Designing an antibody against the loops of a DUF551 protein

A protein surface made mostly of loops poses an awkward chemical problem. Greasy side chains, charged groups and exposed backbone lie close together, and a binder that covers them has to compensate for the water it strips from the polar atoms. Our target, a DUF551 domain-containing protein from Enterobacteriaceae, offers just such a site.

The target sequence is: PEAAGNSPVTPDGWISCSELMPDTKTAVLVAVEFGRKGDWRMKWATYIPGHPDANDGWIIPGASWKPSHWMPLPEPPL

The binder is an antibody Fv, which starts as: VH: QVQLVQSGAEVKKPGASVKVSCKAFGYTFTERVMHWVRQAPGQGLEWVGWILPRSGYTRYAQKFQGRVTMTRDTSISTAYMELSRLRSDDTAVYYCARRVNGKNPYFDSWGQGTMVTVSS VL: DIQMTQSPSSVSASVGDRVTIACQASQYISNFRNWYQQRPGKAPQLLIYAASKLASGVPSRFSGSGSGTDFTLTINSLQPEDFATYYCQQTYDQRSTFGGGTKLEIK

Structure prediction before any mutation:
């Protein structure tokens, strides 16, 4: 097995926005759970705090909700 | 009481590696990002990188990319920073620092520092 | 990476003086600017976060101002315990950076 600390341990890869925000000007996948349990919405977004078009730092095409989680974009298909 | 306790001073030769530890007390280790910052004698603070203890994700300053590896062991609430292919200009005090949660981040707790001396 | 330029690199002042330290970012960083105090032989300690907010336990003689690229730390009525080196930090990017430091010496 891997040496201590080399292991990626989170099974879902999602990062809480309360824990760490993504790099600015970098496209990421964002998510938030809507009103009913399990109703997660996901979109591409860019975090640019202070940008005039941003909502609480986020620019999310076609949406105005506030993400609770983010992750790096998956690798594209071959 | 939040406390970060680092391993003791190290003396290394050029070309060797060093691994510094930082043990966390007084909070849930997996809930906060851990940063590493170094300071060469008489010089300013230099950010080295961070690790997200829950996932093991890392990010490094460009100058250290390829030479630094940050890891952790969540069972003992300990973060590690390993720097390889050491040079004399890697001589510095290495600090771990805990980041607060939220959108206005800062480092609210620092380790005591670990002096790493690289000399031929 | 975002460069942080801090000035002056050192300043000598007397107890009771008002001291202002400047920090300039190479690009817009909103209010993601922190200030740390470092006494000789000790780890840095937070003074100010989010450009202007005082950390818990920090005396009110310390204040921060600025937004965007230009930021200042002001110490009103300098005290003997304020002899230290001061660093600004940006946290706009995940790859944080620090200013070069300002050494404050008491005359």
């Amino acid at each position: 097995p891997e040496a201590a600390g080399n292991s990626p341990v989170t099974p879902d890869g999602w990062i809480s926005c309360s824990e760490l925000m993504p790099d600015t000007k970098t496209a990421v996948l964002v998510a938030v759970e809507f009103g009913r349990k399990g109703d997660w919405r996901m979109k591409w977004a860019t975090y640019i705090p202070g940008h005039p078009d941003a909502n609480d730092g986020w620019i999310i095409p076609g949406a105005s909700w506030k993400p609770s989680h983010w992750m790096p974009l998956p690798e594209p298909p071959l | 009481q939040v406390q970060l306790v680092q391993s003791g001073a190290e003396v290394k030769k050029p070309g060797a590696s060093v691994k510094v530890s930082c043990k966390a007390f007084g909070y849930t280790f997996t809930e906060r990002v851990m940063h590493w910052v170094r300071q060469a004698p008489g010089q300013g603070l230099e950010w080295v990188g961070w690790i997200l203890p829950r996932s093991g994700y890392t990010r490094y300053a460009q100058k250290f990319q390829g030479r630094v590896t940050m890891t952790r062991d969540t069972s003992i609430s300990t973060a590690y920073m390993e720097l390889s292919r050491l040079r004399s200009d890697d001589t510095a005090v290495y600090y771990c620092a805990r980041r607060v949660n939220g959108k206005n981040p800062y480092f609210d707790s620092w380790g005591q520092g670990t002096m790493v001396t690289v000399s031929s | 990476d975002i460069q942080m330029t801090q000035s002056p690199s050192s300043v000598s002042a007397s107890v009771g003086d008002r001291v202002t330290i400047a920090c300039q970012a190479s690009q817009y960083i909103s209010n993601f600017r922190n200030w740390y105090q470092q006494r000789p032989g000790k780890a840095p300690q937070l003074l100010i976060y989010a450009a202007s907010k005082l950390a818990s336990g920090v005396p009110s003689r310390f204040s921060g101002s600025g937004s965007g690229t230009d930021f200042t730390l002001t110490i009103n009525s300098l005290q003997p315990e304020d002899f230290a080196t001061y660093y600004c930090q940006q946290t706009y990017d995940q790859r944080s950076t620090f200013g070069g430091g300002t050494k404050l010496e008491i005359k």

Binder residues are labelled HC for the heavy chain or LC for the light chain, and residues with neither label belong to the target. Numbering runs sequentially along each chain and follows no antibody scheme. All the structures and changes in binding here come from computation, with nothing measured at the bench. Each variant is built on the best design so far and compared with it.

Variant 1. The swap HC N101S shortens an asparagine in CDR-H3 that rests against target S18. Once it is introduced, the predicted interaction with the target strengthens, and the serine is carried forward. The new residue only grazes S18, while hydrogen bonds appear elsewhere, from HC Y57 to D12 and from HC T58 to the backbone of V9. A smaller side chain may let the heavy chain settle differently, though the local contacts do not explain the gain.

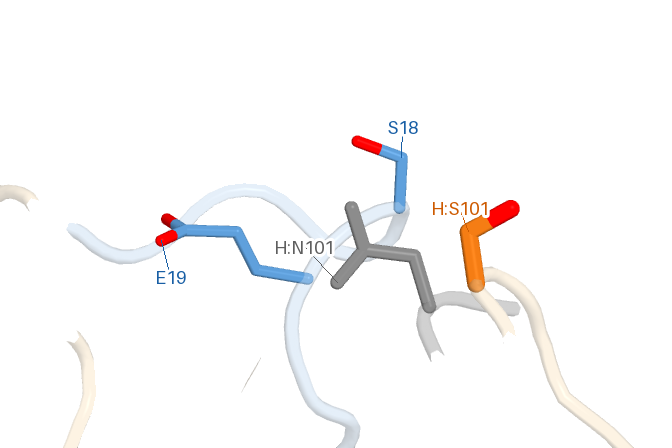
HC N101S beside target S18 and E19, with the old side chain in gray, the new one in orange and target residues in blue. Dashes in these pictures mark polar contacts in a single prediction; the text goes by what most predictions agree on, which may be fewer bonds.

Variant 2. HC K103I replaces a CDR-H3 lysine that lies against target M21, forms a salt bridge with D56 and hydrogen bonds to the D56 backbone. Owing to this swap, the modelled complex weakens, so the lysine stays. Isoleucine keeps the M21 contact but loses the links to D56, and the hydrogen bonds from HC Y57 and HC T58 to the backbone of G13 and V9 also go. Hydrocarbon can apparently stand in for the lysine's stem but not for its charged tip.

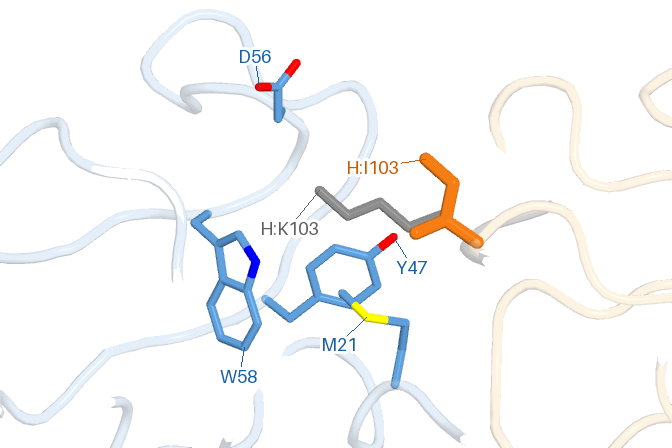
HC K103I with target M21, Y47, D56 and W58.

Variant 3. LC F32Y adds a hydroxyl to a CDR-L1 ring that sits against target P49. Scoring this swap suggests essentially unchanged binding in the model, and the design keeps its phenylalanine. Tyrosine preserves the proline contact and adds a hydrogen bond to Y47. That bond may be worth little more than the bonds to water it replaces.

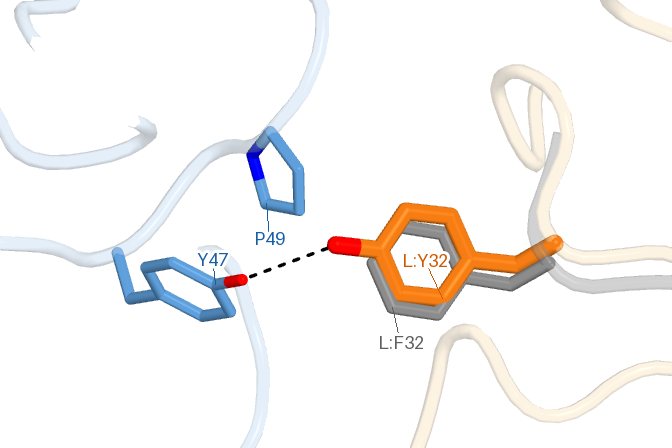
LC F32Y with target Y47 and P49.

Variant 4. LC Y28D and LC Y92W are made together. The first tyrosine, in CDR-L1, touches target G50, while the second, in CDR-L3, lies against T24 and P49 and hydrogen bonds to the P49 backbone. Under these swaps, predicted affinity moves downward, and neither is kept. The aspartate finds no lasting partner. Tryptophan still covers T24 and P49, but its hydrogen bond now goes to T24, and the bonds from LC D93 to T24 and HC T58 to V9 disappear. Either swap could be responsible for the decline.

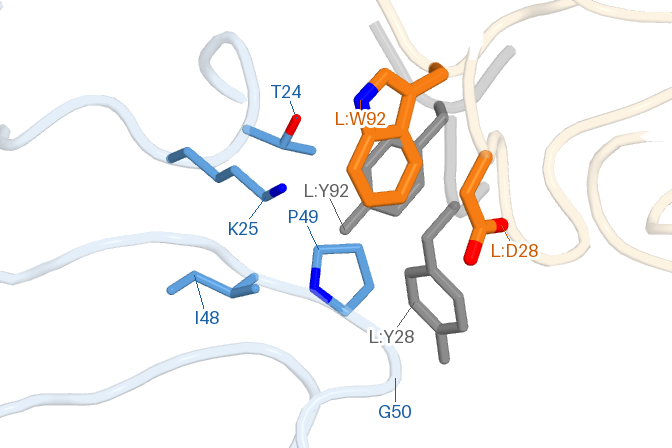
LC Y92W and LC Y28D with target T24, K25, I48, P49 and G50.

Variant 5. LC Y28L changes the tyrosine beside target G50, and LC Q94V changes a CDR-L3 glutamine. That glutamine nestles against L20, P22 and D23, hydrogen bonds to the M21 backbone and uses its own backbone to bond with D23. If the binder undergoes both swaps, its complex is expected to form far less readily, so both are dropped. The model cannot place this binder reliably, which leaves no new contacts to read. Valine lacks glutamine's reach and its amide, a plausible cause, but its effect cannot be separated from the leucine's.

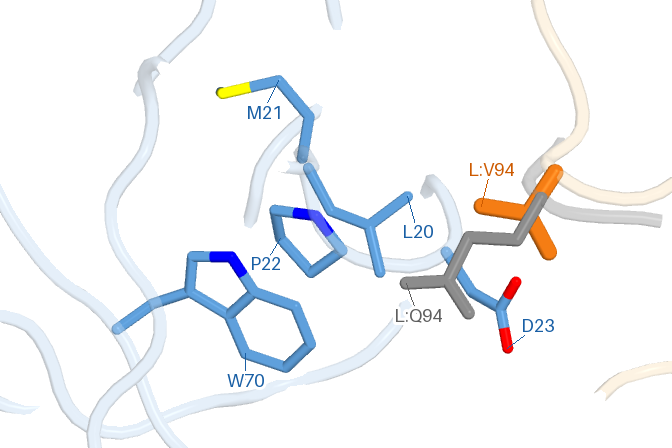
LC Q94V with target L20, M21, P22, D23 and W70.

Variant 6. HC R59Q removes the charge from a CDR-H2 position that forms a salt bridge with target D23. Once glutamine is introduced, the computed interaction weakens, and the arginine is retained. Glutamine only brushes D23, and nearby HC Y57 loses its hold on D12, G13 and I15. The salt bridge probably contributes directly and may also help position the rest of the loop.

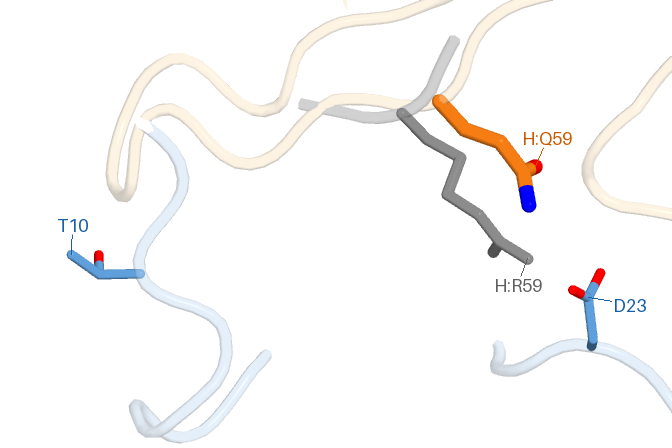
HC R59Q with target T10 and D23.

Variant 7. LC D93R reverses the charge of a CDR-L3 aspartate that hydrogen bonds to target T24 and sits near D23. Owing to this swap, the predicted complex strengthens, making it the best design so far. Arginine forms a salt bridge with D23 and bonds to both the side chain and backbone of T24, while the backbone of LC Y92 also gains a bond to T24. Turning repulsion into attraction seems to outweigh the losses elsewhere: the bonds from HC R99 and HC K103 to the backbone of E19 and D56, and the contact between LC Q94 and L20.

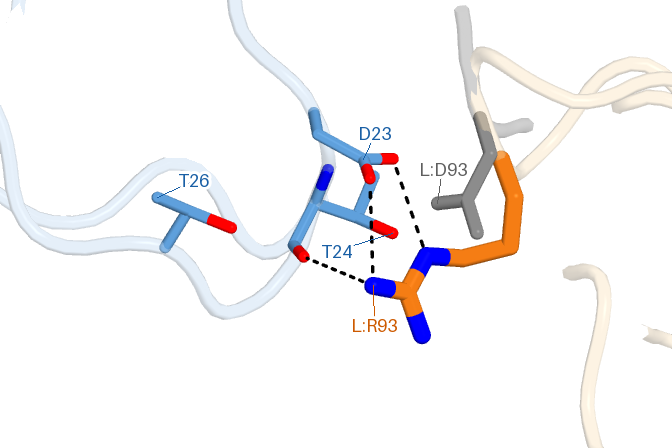
LC D93R with target D23, T24 and T26.

Variant 8. HC G102R replaces a CDR-H3 glycine whose backbone bonds to that of target S18 and E19, while LC R93D removes the arginine engaging D23 and T24. Scoring the pair predicts much poorer binding, and neither swap is adopted. HC R102 reaches M21 and forms a salt bridge with D56, but the glycine's backbone bonds vanish and HC K103 loses touch with M21. LC D93 keeps only a hydrogen bond to T24. Undoing variant 7 probably explains part of the drop. Crowding in CDR-H3 may add to it, although HC G102R is not tested alone.

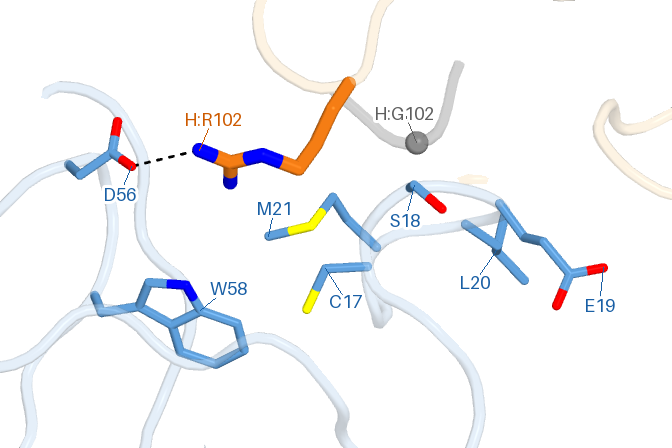
HC G102R with target S18, E19, M21, D56 and neighbouring residues.

Variant 9. LC R93W puts a large aromatic ring in place of the same arginine, the partner of target D23 and T24. Under this swap, computed affinity moves sharply downward, so the arginine remains. Tryptophan still hydrogen bonds to T24, but gives up the salt bridge and the bond to the T24 backbone, and LC Y92 loses its bond to T24. The contacts lost elsewhere in variant 7 return without making up the difference. This spot appears to favor a flexible, positive side chain over bulk.

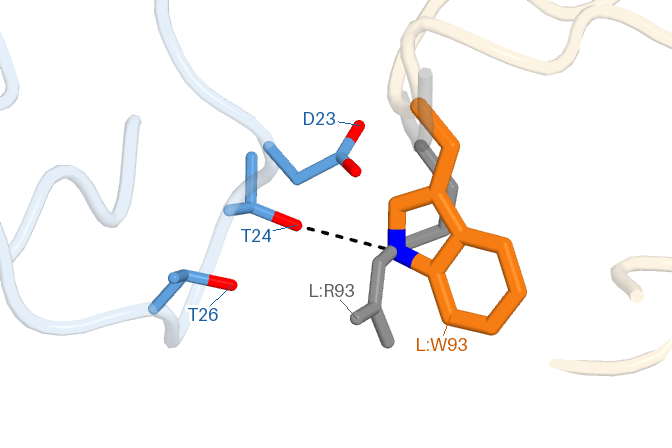
LC R93W with target D23, T24 and T26.

Variant 10. LC F32D exchanges the ring resting on target P49 for a short, acidic side chain. If the binder undergoes this swap, the complex is predicted to form less readily, and phenylalanine stays. Aspartate scarcely reaches P49, the binder shifts, and LC Y28 leaves G50, although LC Y92 picks up K25 and HC K103 regains its bond to the D56 backbone. Since tyrosine is tolerated here, the likely requirement is an aromatic face against the proline ring.

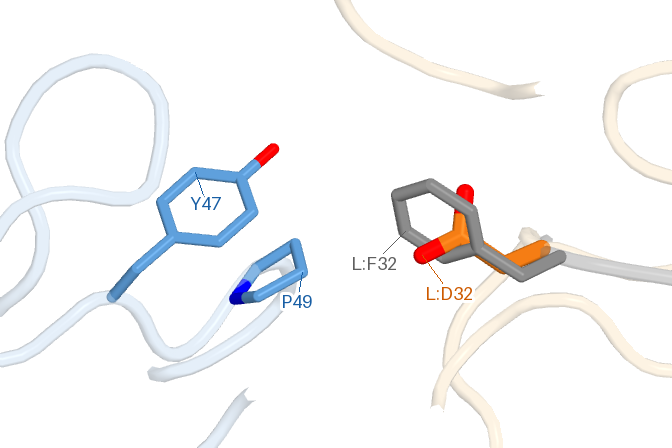
LC F32D with target Y47 and P49.

Variant 11. HC K103F revisits the lysine that touches target M21 and pairs with D56. Once phenylalanine is introduced, the modelled interaction weakens greatly, and the swap is discarded. The ring contacts M21 and K66, but the salt bridge is gone, the binder moves, and HC Y57 comes away from I15. With isoleucine also falling short, the simplest reading is that nonpolar contact cannot replace a positive charge facing D56.

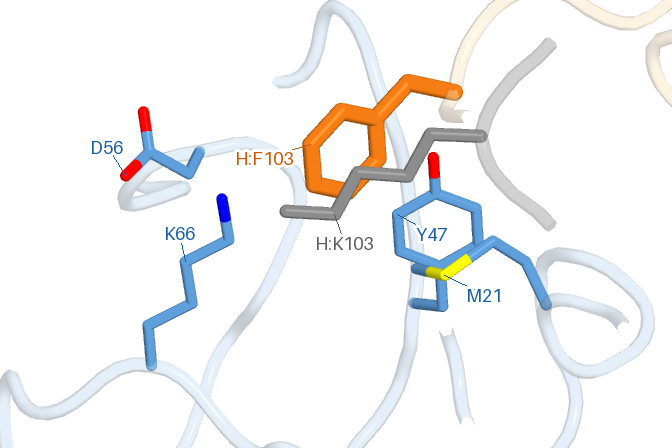
HC K103F with target M21, Y47, D56 and K66.

Variant 12. HC Y57T replaces a CDR-H2 tyrosine that lies across target V9, T10, P11 and I15 and hydrogen bonds to D12 and G13. Owing to this swap, the computed complex weakens, so the tyrosine is kept. Threonine makes no consistent contact with the target and the binder repositions, with HC K103 regaining its bond to the D56 backbone. Threonine has a hydroxyl too, but it is probably too short to span this patch.

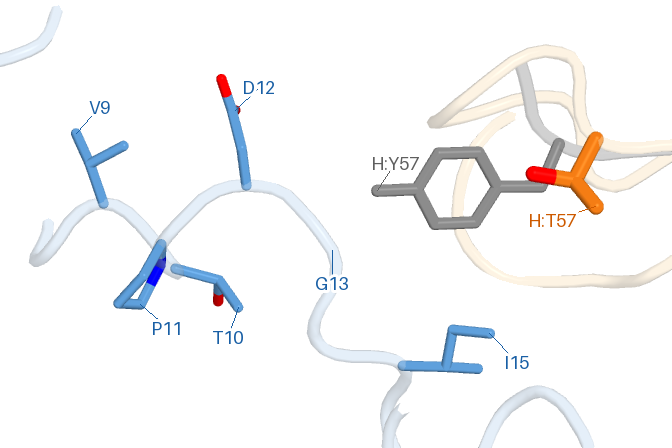
HC Y57T with target V9, T10, P11, D12, G13 and I15.

Variant 13. HC S101N restores the starting asparagine where serine now skims target S18 and E19. Scoring this swap suggests poorer predicted binding, and serine keeps its place. Asparagine makes similarly faint contact with the same residues, while the binder sits differently on the target. The result agrees with variant 1, and again the contacts offer no clear reason.

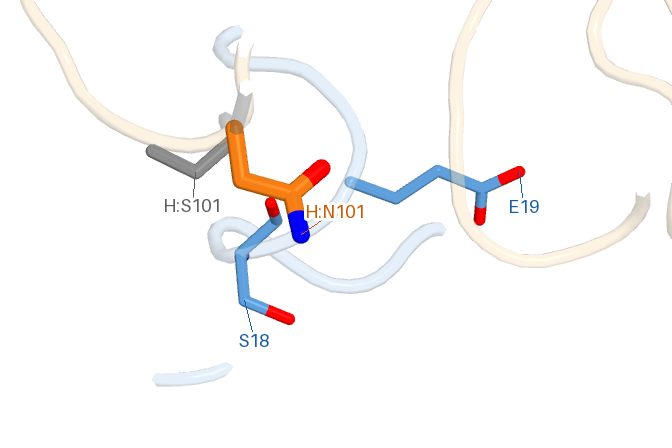
HC S101N with target S18 and E19.

Variant 14. HC W50F and HC S55N both alter CDR-H2, where the tryptophan leans on target L20 and the serine has no regular partner. Under these swaps, predicted affinity moves upward, and both join the best design so far. Phenylalanine keeps the L20 contact, and asparagine lightly meets P11 and I15. The binder shifts, with HC Y57 now reaching L20 and W70 and HC K103 bonding to the D56 backbone. In exchange, HC L52 leaves E19, HC G102 loses its bond to S18, and LC Y28 leaves G50. A snugger fit around L20 may explain the gain, but neither swap can take the credit alone.

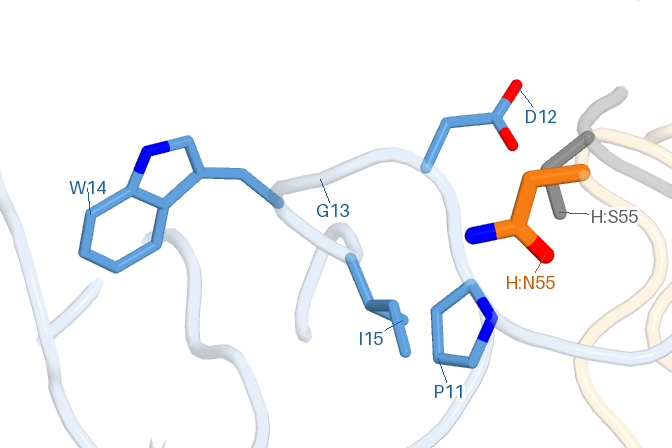
HC S55N with target P11, D12, G13, W14 and I15.

Variant 15. HC R54Y and LC R93Y each turn an arginine into tyrosine. The first, in CDR-H2, lies along target E19 and forms a salt bridge with it, and the second pairs with D23 and bonds to T24. If the binder undergoes both swaps, its complex is expected to form less readily, so both arginines stay. HC Y54 makes only glancing contact with T10 and E19, LC Y93 rests on T24 without hydrogen bonding, and the binder shifts. Lost charge pairing is the likely cause, in line with the other swaps at LC 93, though the share due to HC R54Y is unknown.

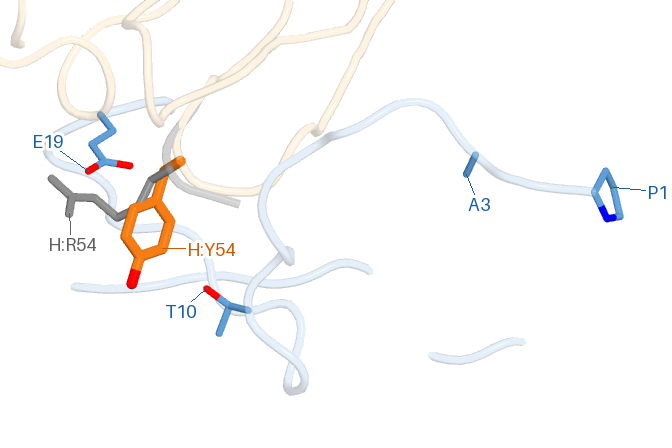
HC R54Y with target P1, A3, T10 and E19.

The best design overall is variant 14, which carries HC W50F, HC S55N, HC N101S and LC D93R. It is predicted to bind far better than the start, and its interface is modelled with confidence.

Its sequence is: VH: QVQLVQSGAEVKKPGASVKVSCKAFGYTFTERVMHWVRQAPGQGLEWVGFILPRNGYTRYAQKFQGRVTMTRDTSISTAYMELSRLRSDDTAVYYCARRVSGKNPYFDSWGQGTMVTVSS VL: DIQMTQSPSSVSASVGDRVTIACQASQYISNFRNWYQQRPGKAPQLLIYAASKLASGVPSRFSGSGSGTDFTLTINSLQPEDFATYYCQQTYRQRSTFGGGTKLEIK

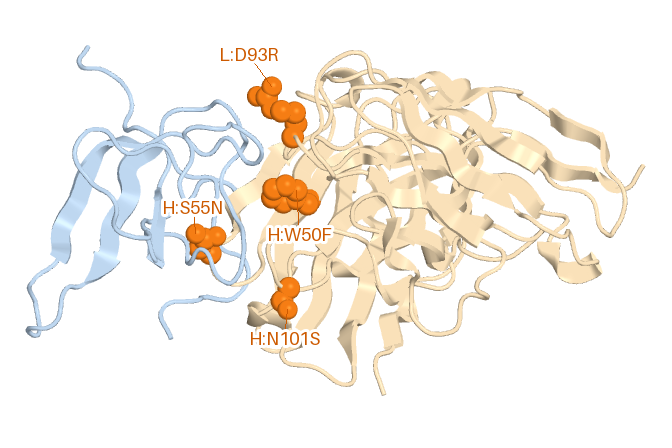
The whole final complex, with the target in pale blue, the binder in pale orange and side chains that differ from the start as orange spheres.

What does this target want from a binder? The predictions favor long, positive side chains facing its acidic residues: HC R59 and LC R93 at D23, and HC K103 at D56. HC R54 at E19 fits the same pattern on less direct evidence.

They also favor aromatic rings on the nonpolar patches. HC Y57 covers P11, I15, L20 and W70, with HC V33, HC F50 and HC L52 gathered around L20, while either phenylalanine or tyrosine at LC 32 suits P49. Serine is preferred to asparagine at HC 101, and HC F50 and HC N55 are supported as a pair. LC Y92 and LC Q94, which bond to the target's backbone, look worth keeping along with HC G102, though each is changed only alongside another swap.

The predictions argue against an acidic or aromatic residue at LC 93, an uncharged one at HC 59 or HC 103, and a short polar one at HC 57 or LC 32. The designs they favor pair the target's acidic side chains with positive charges while keeping its nonpolar patches covered.